Researcher: The target is a GntR C-terminal domain-containing protein from Halodesulfovibrio, possibly just one domain of it: MYEYNCRLQDILQVQYSIETALLESVVRNATGEGVERLRELVSMQKEVLHSDVETKLVLRKFYEELFTQASNSMLSVLAVQLIPMFEEGRELYVAVAFNRKALHEHNEKLVCCIEEVDEVGACAALRGQLLRIGTYYSVYLN

The starting design is a 94-residue minibinder: SLKEIKKLQKQTEKLADKIEKEGKASKKEIKRAAKLHVELMKLFTEEDEPVTDGEINDYYKDLAADPKELLKMTKALANLDVDKNMKFADFFNQ

Here is the predicted structure of the unmutated complex.
């Protein structure tokens, strides 16, 4: 049986592995300016909660910014190239307004942890976000 | 905990059965469904933060806007296979 290796839950597992590795570098190396850019994007995310399309655009910018703040340029390049796959992994989740609000709350926590240099907290926020997306799929798509 | 999840899933199933027999849901029933959904999702995802009125109200708005999905989503929530969900969650604990 042929299966596409990037099924929604498989995509979330890949995203977790890559972003966990990125967050170690981002937390250690984020500058005040980098944190400010992430805060602005999270604020924009809040302003567009009503729109699936606008949320997708802001999230792309947010993850591009997040991934480029890692000091390992090869890891950053890899993660940026995977953004379309990560977008596929959350597309159905983002289509629902309640889920867009939950995603904003998790990203707000993530940026707060990065600002506080709290790697454990940042990884926990990422885990919570991806687990919530995967659980949503288990409840409503299975 | 597993006991709390099973307790809330049973309450959710009873609510879904009641809504199905009545053919519609009252505002109180929709709000109770919203609360059960938020509580169960936090338990399934191991979130320690308490449920807020804001979360309940946001989910209430979504459920109230789509009555056909209300029953489907409430039944799905009551019937989530806890063992399957725990296997997915275990990957994120590594």
């Amino acid at each position: 049986m042929y299966e596409y290796n990037c099924r929604l839950q498989d995509i979330l597992q890949v995203q977790y592995s890559i972003e966990t590795a990125l967050l170690e570098s981002v937390v250690r190396n984020a500058t005040g300016e980098g944190v400010e850019r992430l805060r602005e994007l999270v604020s924009m995310q809040k302003e567009v909660l009503h729109s699936d399309v606008e949320t997708k655009l802001v999230l792309r910018k947010f993850y591009e910014e997040l991934f480029t703040q890692a000091s390992n340029s090869m890891l950053s390049v890899l993660a940026v190239q995977l953004i379309p796959m990560f977008e596929e992994g959350r597309e159905l989740y983002v289509a629902v307004a309640f889920n867009r609000k939950a995603l904003h709350e998790h990203n707000e926590k993530l940026v707060c942890c990065i600002e506080e240099v709290d790697e454990v907290g940042a990884c926990a926020a990422l885990r919570g976000q991806l687990l919530r997306i995967g659980t949503y799929y288990s409840v409503y798509l299975n | 905990s597993l006991k709390e999840i099973k307790k809330l899933q049973k309450q959710t199933e009873k609510l879904a059965d009641k809504i199905e027999k009545e053919g519609k849901a009252s505002k109180k029933e929709i709000k109770r469904a919203a609360k059960l959904h938020v509580e169960l999702m936090k338990l399934f995802t191991e979130e320690d933060e308490p449920v807020t009125d804001g979360e309940i109200n946001d989910y209430y708005k979504d459920l109230a806007a789509d009555p056909k999905e209300l029953l489907k989503m409430t039944k799905a929530l009551a019937n989530l296979d806890v063992d399957k969900n725990m296997k997915f969650a275990d990957f994120f604990n590594q």

Where do they meet?

Modeller: All structures and outcomes here are computed predictions, not laboratory measurements. Binder helices 2, 4 and 5 gather around the target helix carrying R127, L131, R132, T135, V139 and Y140. Helix 5 also reaches target Y16, while helix 3 faces target F98 and K101. Each step makes swaps in the baseline, the best design so far.

Researcher: What happens with A76V and K84L?

Modeller: Binder A76, in helix 4, rests on target V139, and K84, in helix 5, has no steady partner. The pair scores below the baseline, with no reliable pose. Valine may crowd V139, but either swap could be responsible.

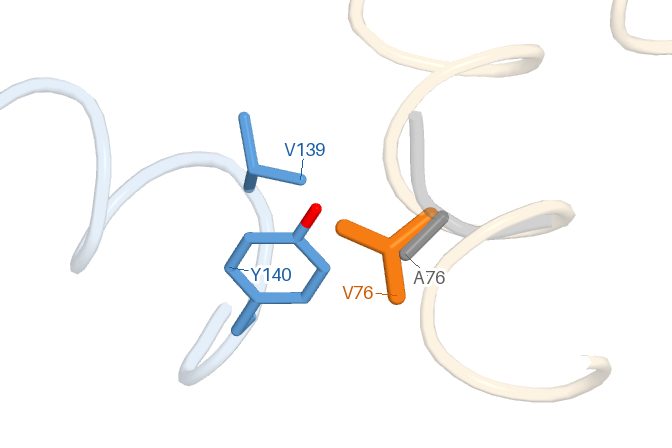
A76V laid onto the earlier design's pose, with the old side chain gray, the new one orange, and target V139 and Y140 blue. In every panel, a dashed line is a polar contact in that particular model; only those that persist from model to model count as bonds in the text.

Researcher: And D58E?

Modeller: Binder D58, in helix 3, forms a salt bridge with target K101. The swap scores about level and is not kept. The longer glutamate lies against target F98 instead, perhaps trading one modest contact for another.

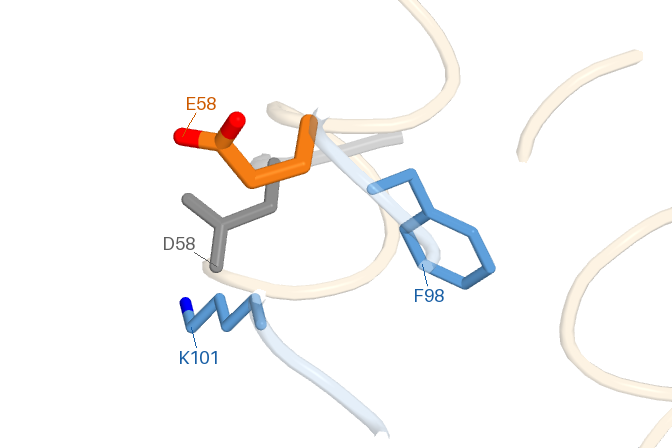
D58E beside target F98 and K101.

Researcher: What about E55K with F88K?

Modeller: Binder E55, in helix 3, sits near the like-charged target E105, and F88, in helix 5, covers target Q9, L131 and G134. The result roughly ties the baseline. K55 grazes E105, and K88 hydrogen-bonds to target S138 and the G134 backbone, while binder Y59 loses its hydrogen bond to target Y140. Gains and losses may cancel.

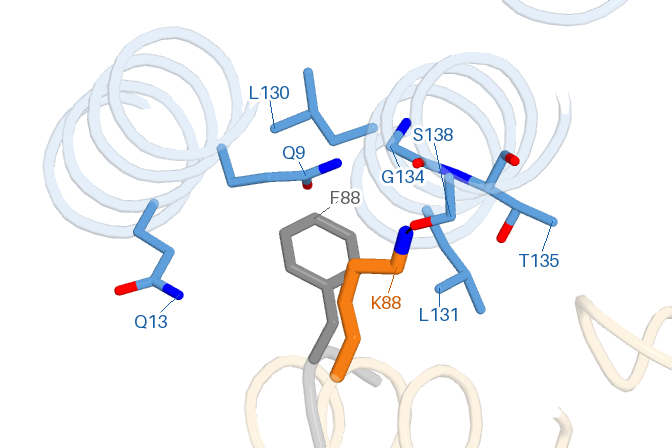
F88K among target Q9, L131, G134 and S138.

Researcher: How do L80I and F92L fare?

Modeller: Binder loop residue L80 touches target S138 and V139. F92, in helix 5, nestles among target Y16, R127, L130 and L131. This variant also scores about level. Both replacements keep those partners, suggesting that similar hydrophobic side chains can serve, although binder E47 loses its salt bridge to target R132, and binder Y59 its bond to target Y140.

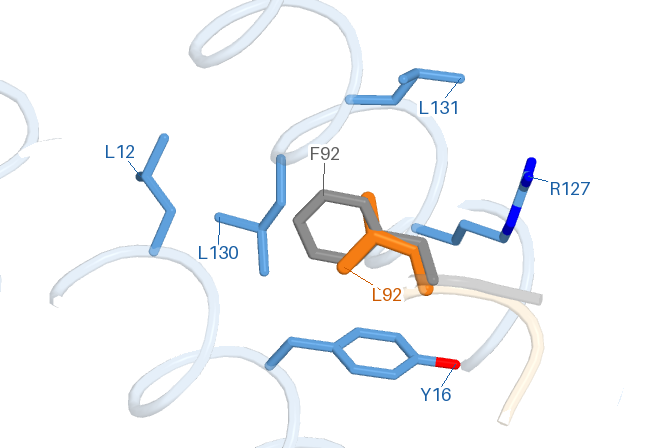
F92L among target Y16, R127, L130 and L131.

Researcher: Suppose L80I comes with T12L instead?

Modeller: Binder T12, in helix 1, has no steady target contact, and L80 lies on target S138 and V139. That combination scores below the baseline, and its placement is uncertain. Since L80I is tolerated in the previous step, T12L is the likelier cause, possibly through the binder's own fold.

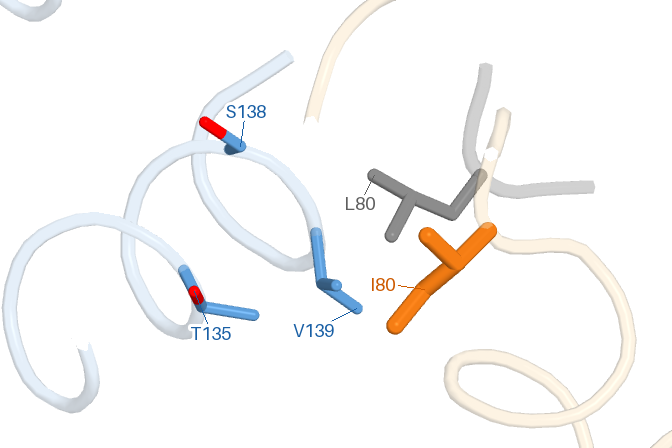
L80I near target T135, S138 and V139.

Researcher: What does H37A do?

Modeller: Binder H37, in helix 2, both leans on and hydrogen-bonds to target Y140. Alanine scores below it and yields no dependable pose. A methyl group probably cannot replace either interaction.

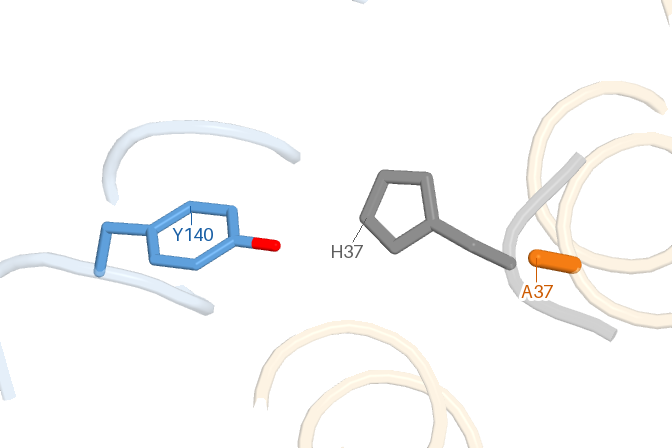
H37A beside target Y140.

Researcher: And E47Q with K84L?

Modeller: Binder loop residue E47 pairs with target R132, while K84 has no regular partner. Together the swaps score below the baseline, without a settled pose. Losing the negative charge could matter, but K84L appears in two losing pairs, so the cause stays open.

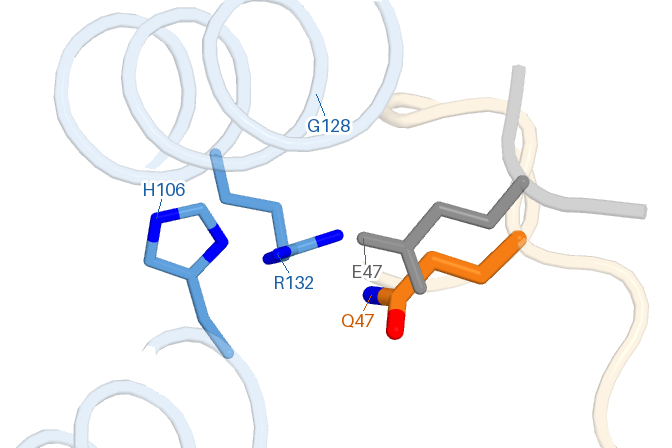
E47Q near target H106 and R132.

Researcher: What about E55W and N93Q?

Modeller: Binder E55 lies near target E105, and N93, in helix 5, hydrogen-bonds to target R127. The variant scores below the baseline, which is still the starting design. It cannot be placed reliably, so no new contacts explain why.

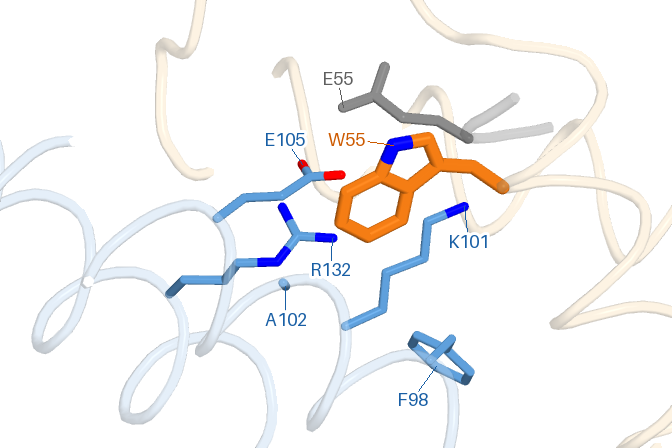
E55W near target F98, K101 and E105.

Researcher: How does L77Y fare?

Modeller: Binder L77, in helix 4, sits against target V139. Tyrosine scores far above it, and this becomes the baseline. Y77 still meets V139, while binder H37 leaves target Y140 and binder F44 leaves V139. These contacts do not explain the gain, though the larger ring may seat the helices differently.

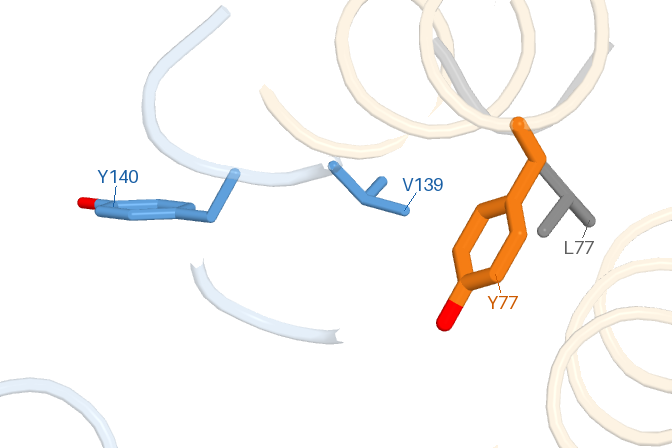
L77Y beside target V139 and Y140.

Researcher: What happens with A76V and F92R?

Modeller: Binder A76 touches target V139, and F92 now lies among target L12, Y16, R127, L130 and L131. The pair scores far below the baseline, with no trustworthy pose. Arginine plausibly suits neither that largely hydrophobic patch nor the positive R127, but A76V is also in an earlier losing pair.

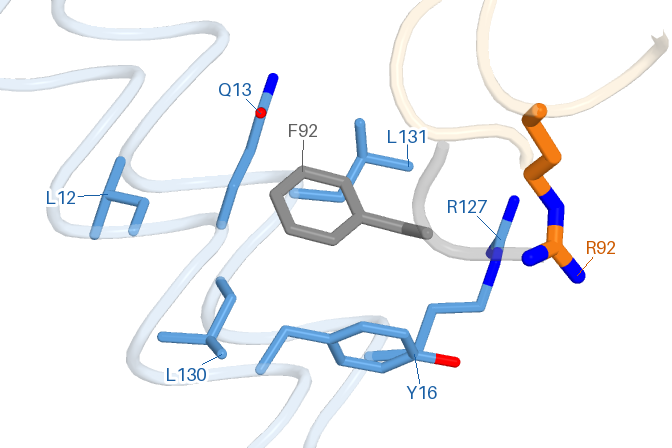
F92R laid onto the earlier design's pose, among target L12, Y16, R127, L130 and L131.

Researcher: And D58G with N85E?

Modeller: Binder D58 touches target F98 and pairs with K101, while N85, in helix 5, skims target T135 and S138. They score about even with the baseline, which stays. G58 has no steady contact, but E85 hydrogen-bonds to S138, perhaps compensating. Binder M73 also gains target Y136, while binder A89 loses target L131.

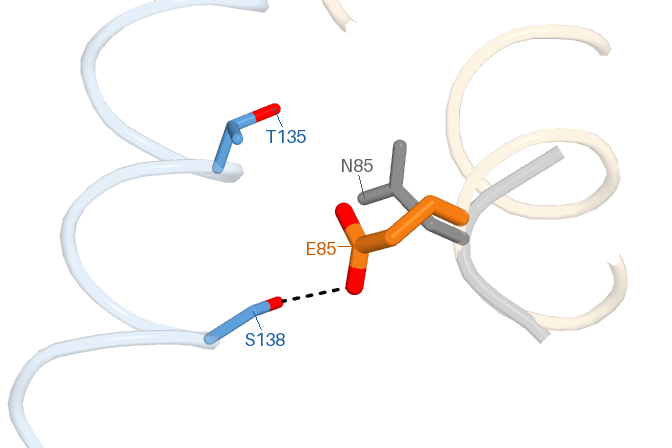
N85E beside target T135 and S138.

Researcher: What does E47K do?

Modeller: It reverses the charge of the binder residue paired with target R132, and scores below the baseline. The salt bridge is gone, and lysine only brushes target H106. This lone swap suggests that an acid is useful here.

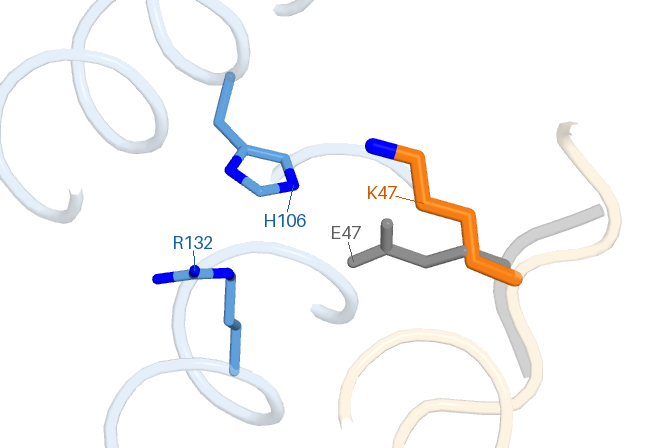
E47K near target H106 and R132.

Researcher: What about G54E and A76G?

Modeller: Binder G54, in helix 3, has no steady partner, and A76 rests on target V139. The pair scores above the baseline, and both carry forward. E54 makes no lasting contact and G76 just grazes target V139 and N142, but binder K72 now reaches target Y140, and M73 target Y136. Glycine may let helix 4 settle closer, or glutamate may stabilize helix 3.

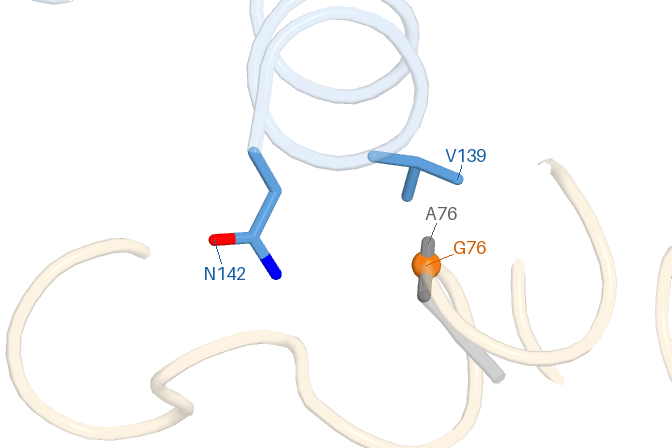
A76G beside target V139 and N142.

Researcher: And N79Y?

Modeller: Binder N79, in helix 4, hardly reaches target N142. Tyrosine scores about the same and is dropped. Its ring finds no steady partner, which probably explains the lack of effect.

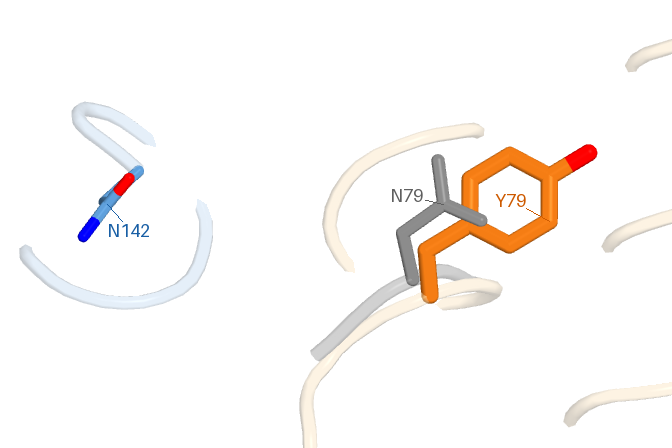
N79Y near target N142.

Researcher: How does F44E fare?

Modeller: Binder F44, in helix 2, lies against target T135. The swap scores roughly level, so F44 stays. Glutamate only skims T135, while binder N85 gains a hydrogen bond to target S138. The ring seems dispensable in this baseline.

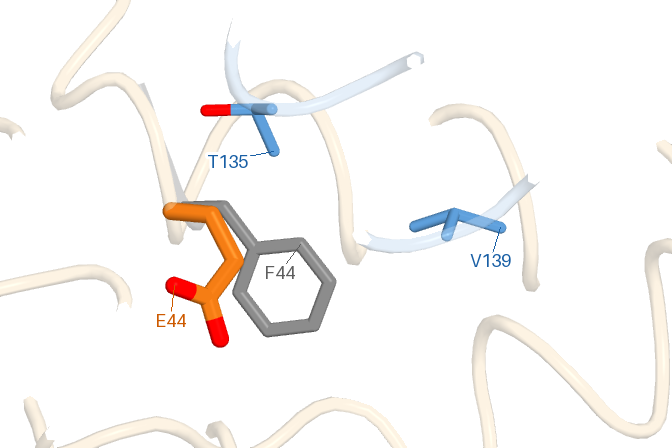
F44E near target T135 and V139.

Researcher: What happens with M41Y and L80T?

Modeller: Binder M41, in helix 2, spans target R132, T135 and Y136, and L80 covers target S138 and V139. This step scores far below the baseline. Y41 loses Y136 and T80 loses V139. Binder V38 and D62 also let go of target F98, and T45 of target L131. A rigid ring may fit poorly where methionine bends, or threonine may offer too little hydrophobic surface.

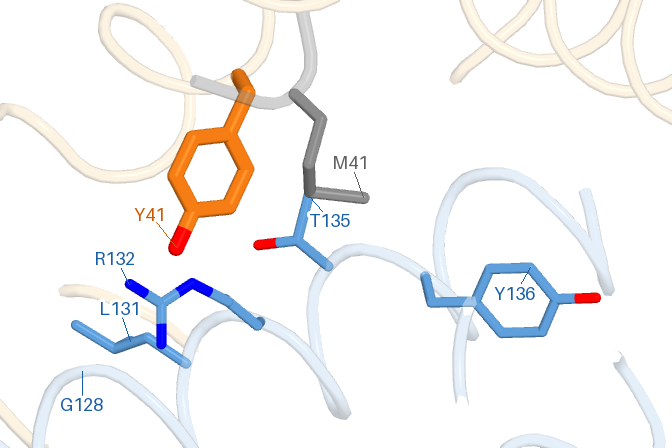
M41Y among target R132, T135 and Y136.

Researcher: And D58S with Y77I?

Modeller: Binder D58 meets target F98 and K101, and Y77 meets target V139. The variant scores far below the baseline. Serine loses the salt bridge, isoleucine keeps V139, and binder E55 comes near the like-charged target E105. Given the large effect of L77Y and the tolerated swaps at 58, losing tyrosine is the likelier cause, though it is not isolated here.

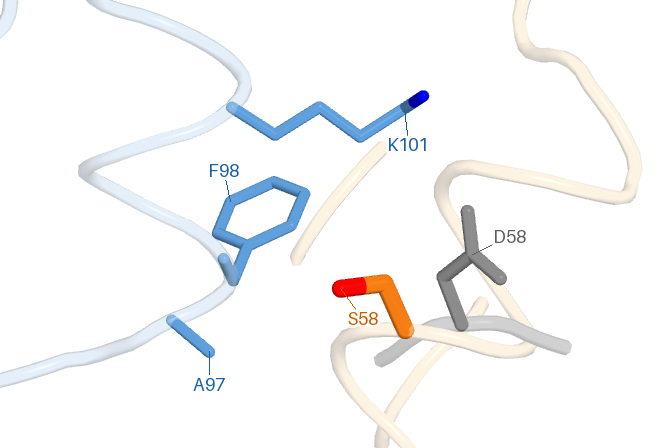
D58S beside target F98 and K101.

Researcher: What about E47I and Y59F?

Modeller: Binder E47 pairs with target R132, and Y59, in helix 3, leans on target F98. Together they score far below the baseline. F59 keeps F98, but I47 scarcely reaches R132. Binder M41 loses target Y136, and D62 its hydrogen bond to the F98 backbone. The missing acid fits the other results at 47, though the missing hydroxyl may contribute.

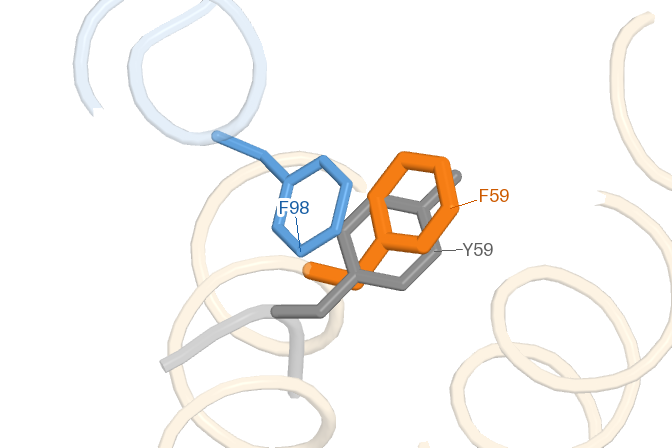
Y59F beside target F98.

Researcher: How do E69F and A89V fare?

Modeller: Binder E69, in helix 4, brushes target Y136 and Y140, and A89, in helix 5, touches target L131. The pair scores above the baseline and is kept. F69 lies against target V96 and Y140, and V89 stays on L131. Binder E47 adds packing against target R132 and E55 against target F98, although binder K42 brings a like charge near R132. Added hydrophobic contact from either swap could explain the gain.

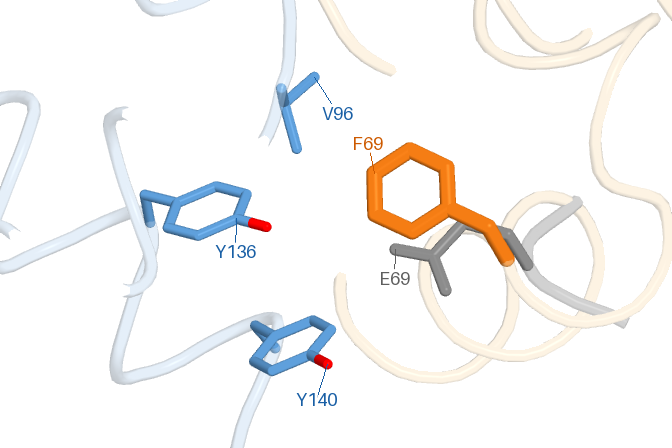
E69F among target V96, Y136 and Y140.

Researcher: Which design is best overall?

Modeller: The one carrying G54E, E69F, A76G, L77Y and A89V. It scores far above the start, with a confidently predicted interface: SLKEIKKLQKQTEKLADKIEKEGKASKKEIKRAAKLHVELMKLFTEEDEPVTDEEINDYYKDLAADPKFLLKMTKGYANLDVDKNMKFVDFFNQ

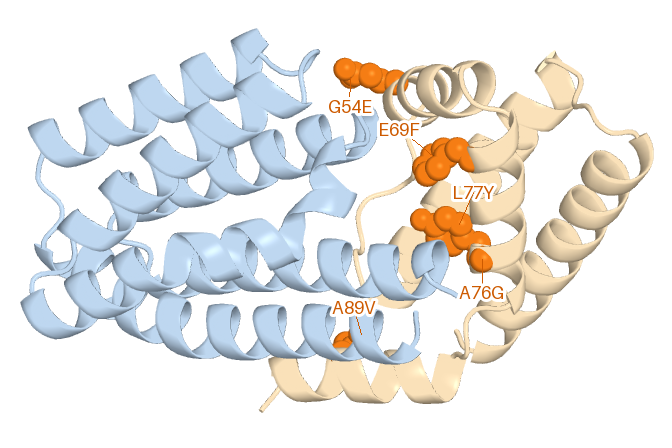
The whole final complex, with the target pale blue, the binder pale orange, and side chains that differ from the start as orange spheres.

Researcher: What does this target want from a binder?

Modeller: The predictions favor hydrophobic cover over target Y136, V139 and Y140, supplied by binder M41, F69, M73, Y77 and L80. Tyrosine at 77 has the clearest support, while glycine at 76 and phenylalanine at 69 come only from winning pairs. A second patch, around target Y16 and L131, takes binder F88, V89, F91 and F92. Leucine at 92 and lysine at 88 are each tolerated alongside another swap.

The predictions also favor an acid at binder 47, facing target R132. Every variant replacing it scores lower, although one that keeps E47 loses the bridge without apparent cost. In the final model, binder E46 pairs with target R127, E54 and D58 with target K101, and Y59 rests on target F98. Binder positions 44, 58 and 79 look more forgiving.

The swaps to avoid are lysine at 47 and, in the starting design, alanine at 37. Less certainly, since they come in pairs, the predictions disfavor tyrosine at 41, valine at 76, isoleucine at 77, threonine at 80, leucine at 12 or 84, and arginine at 92.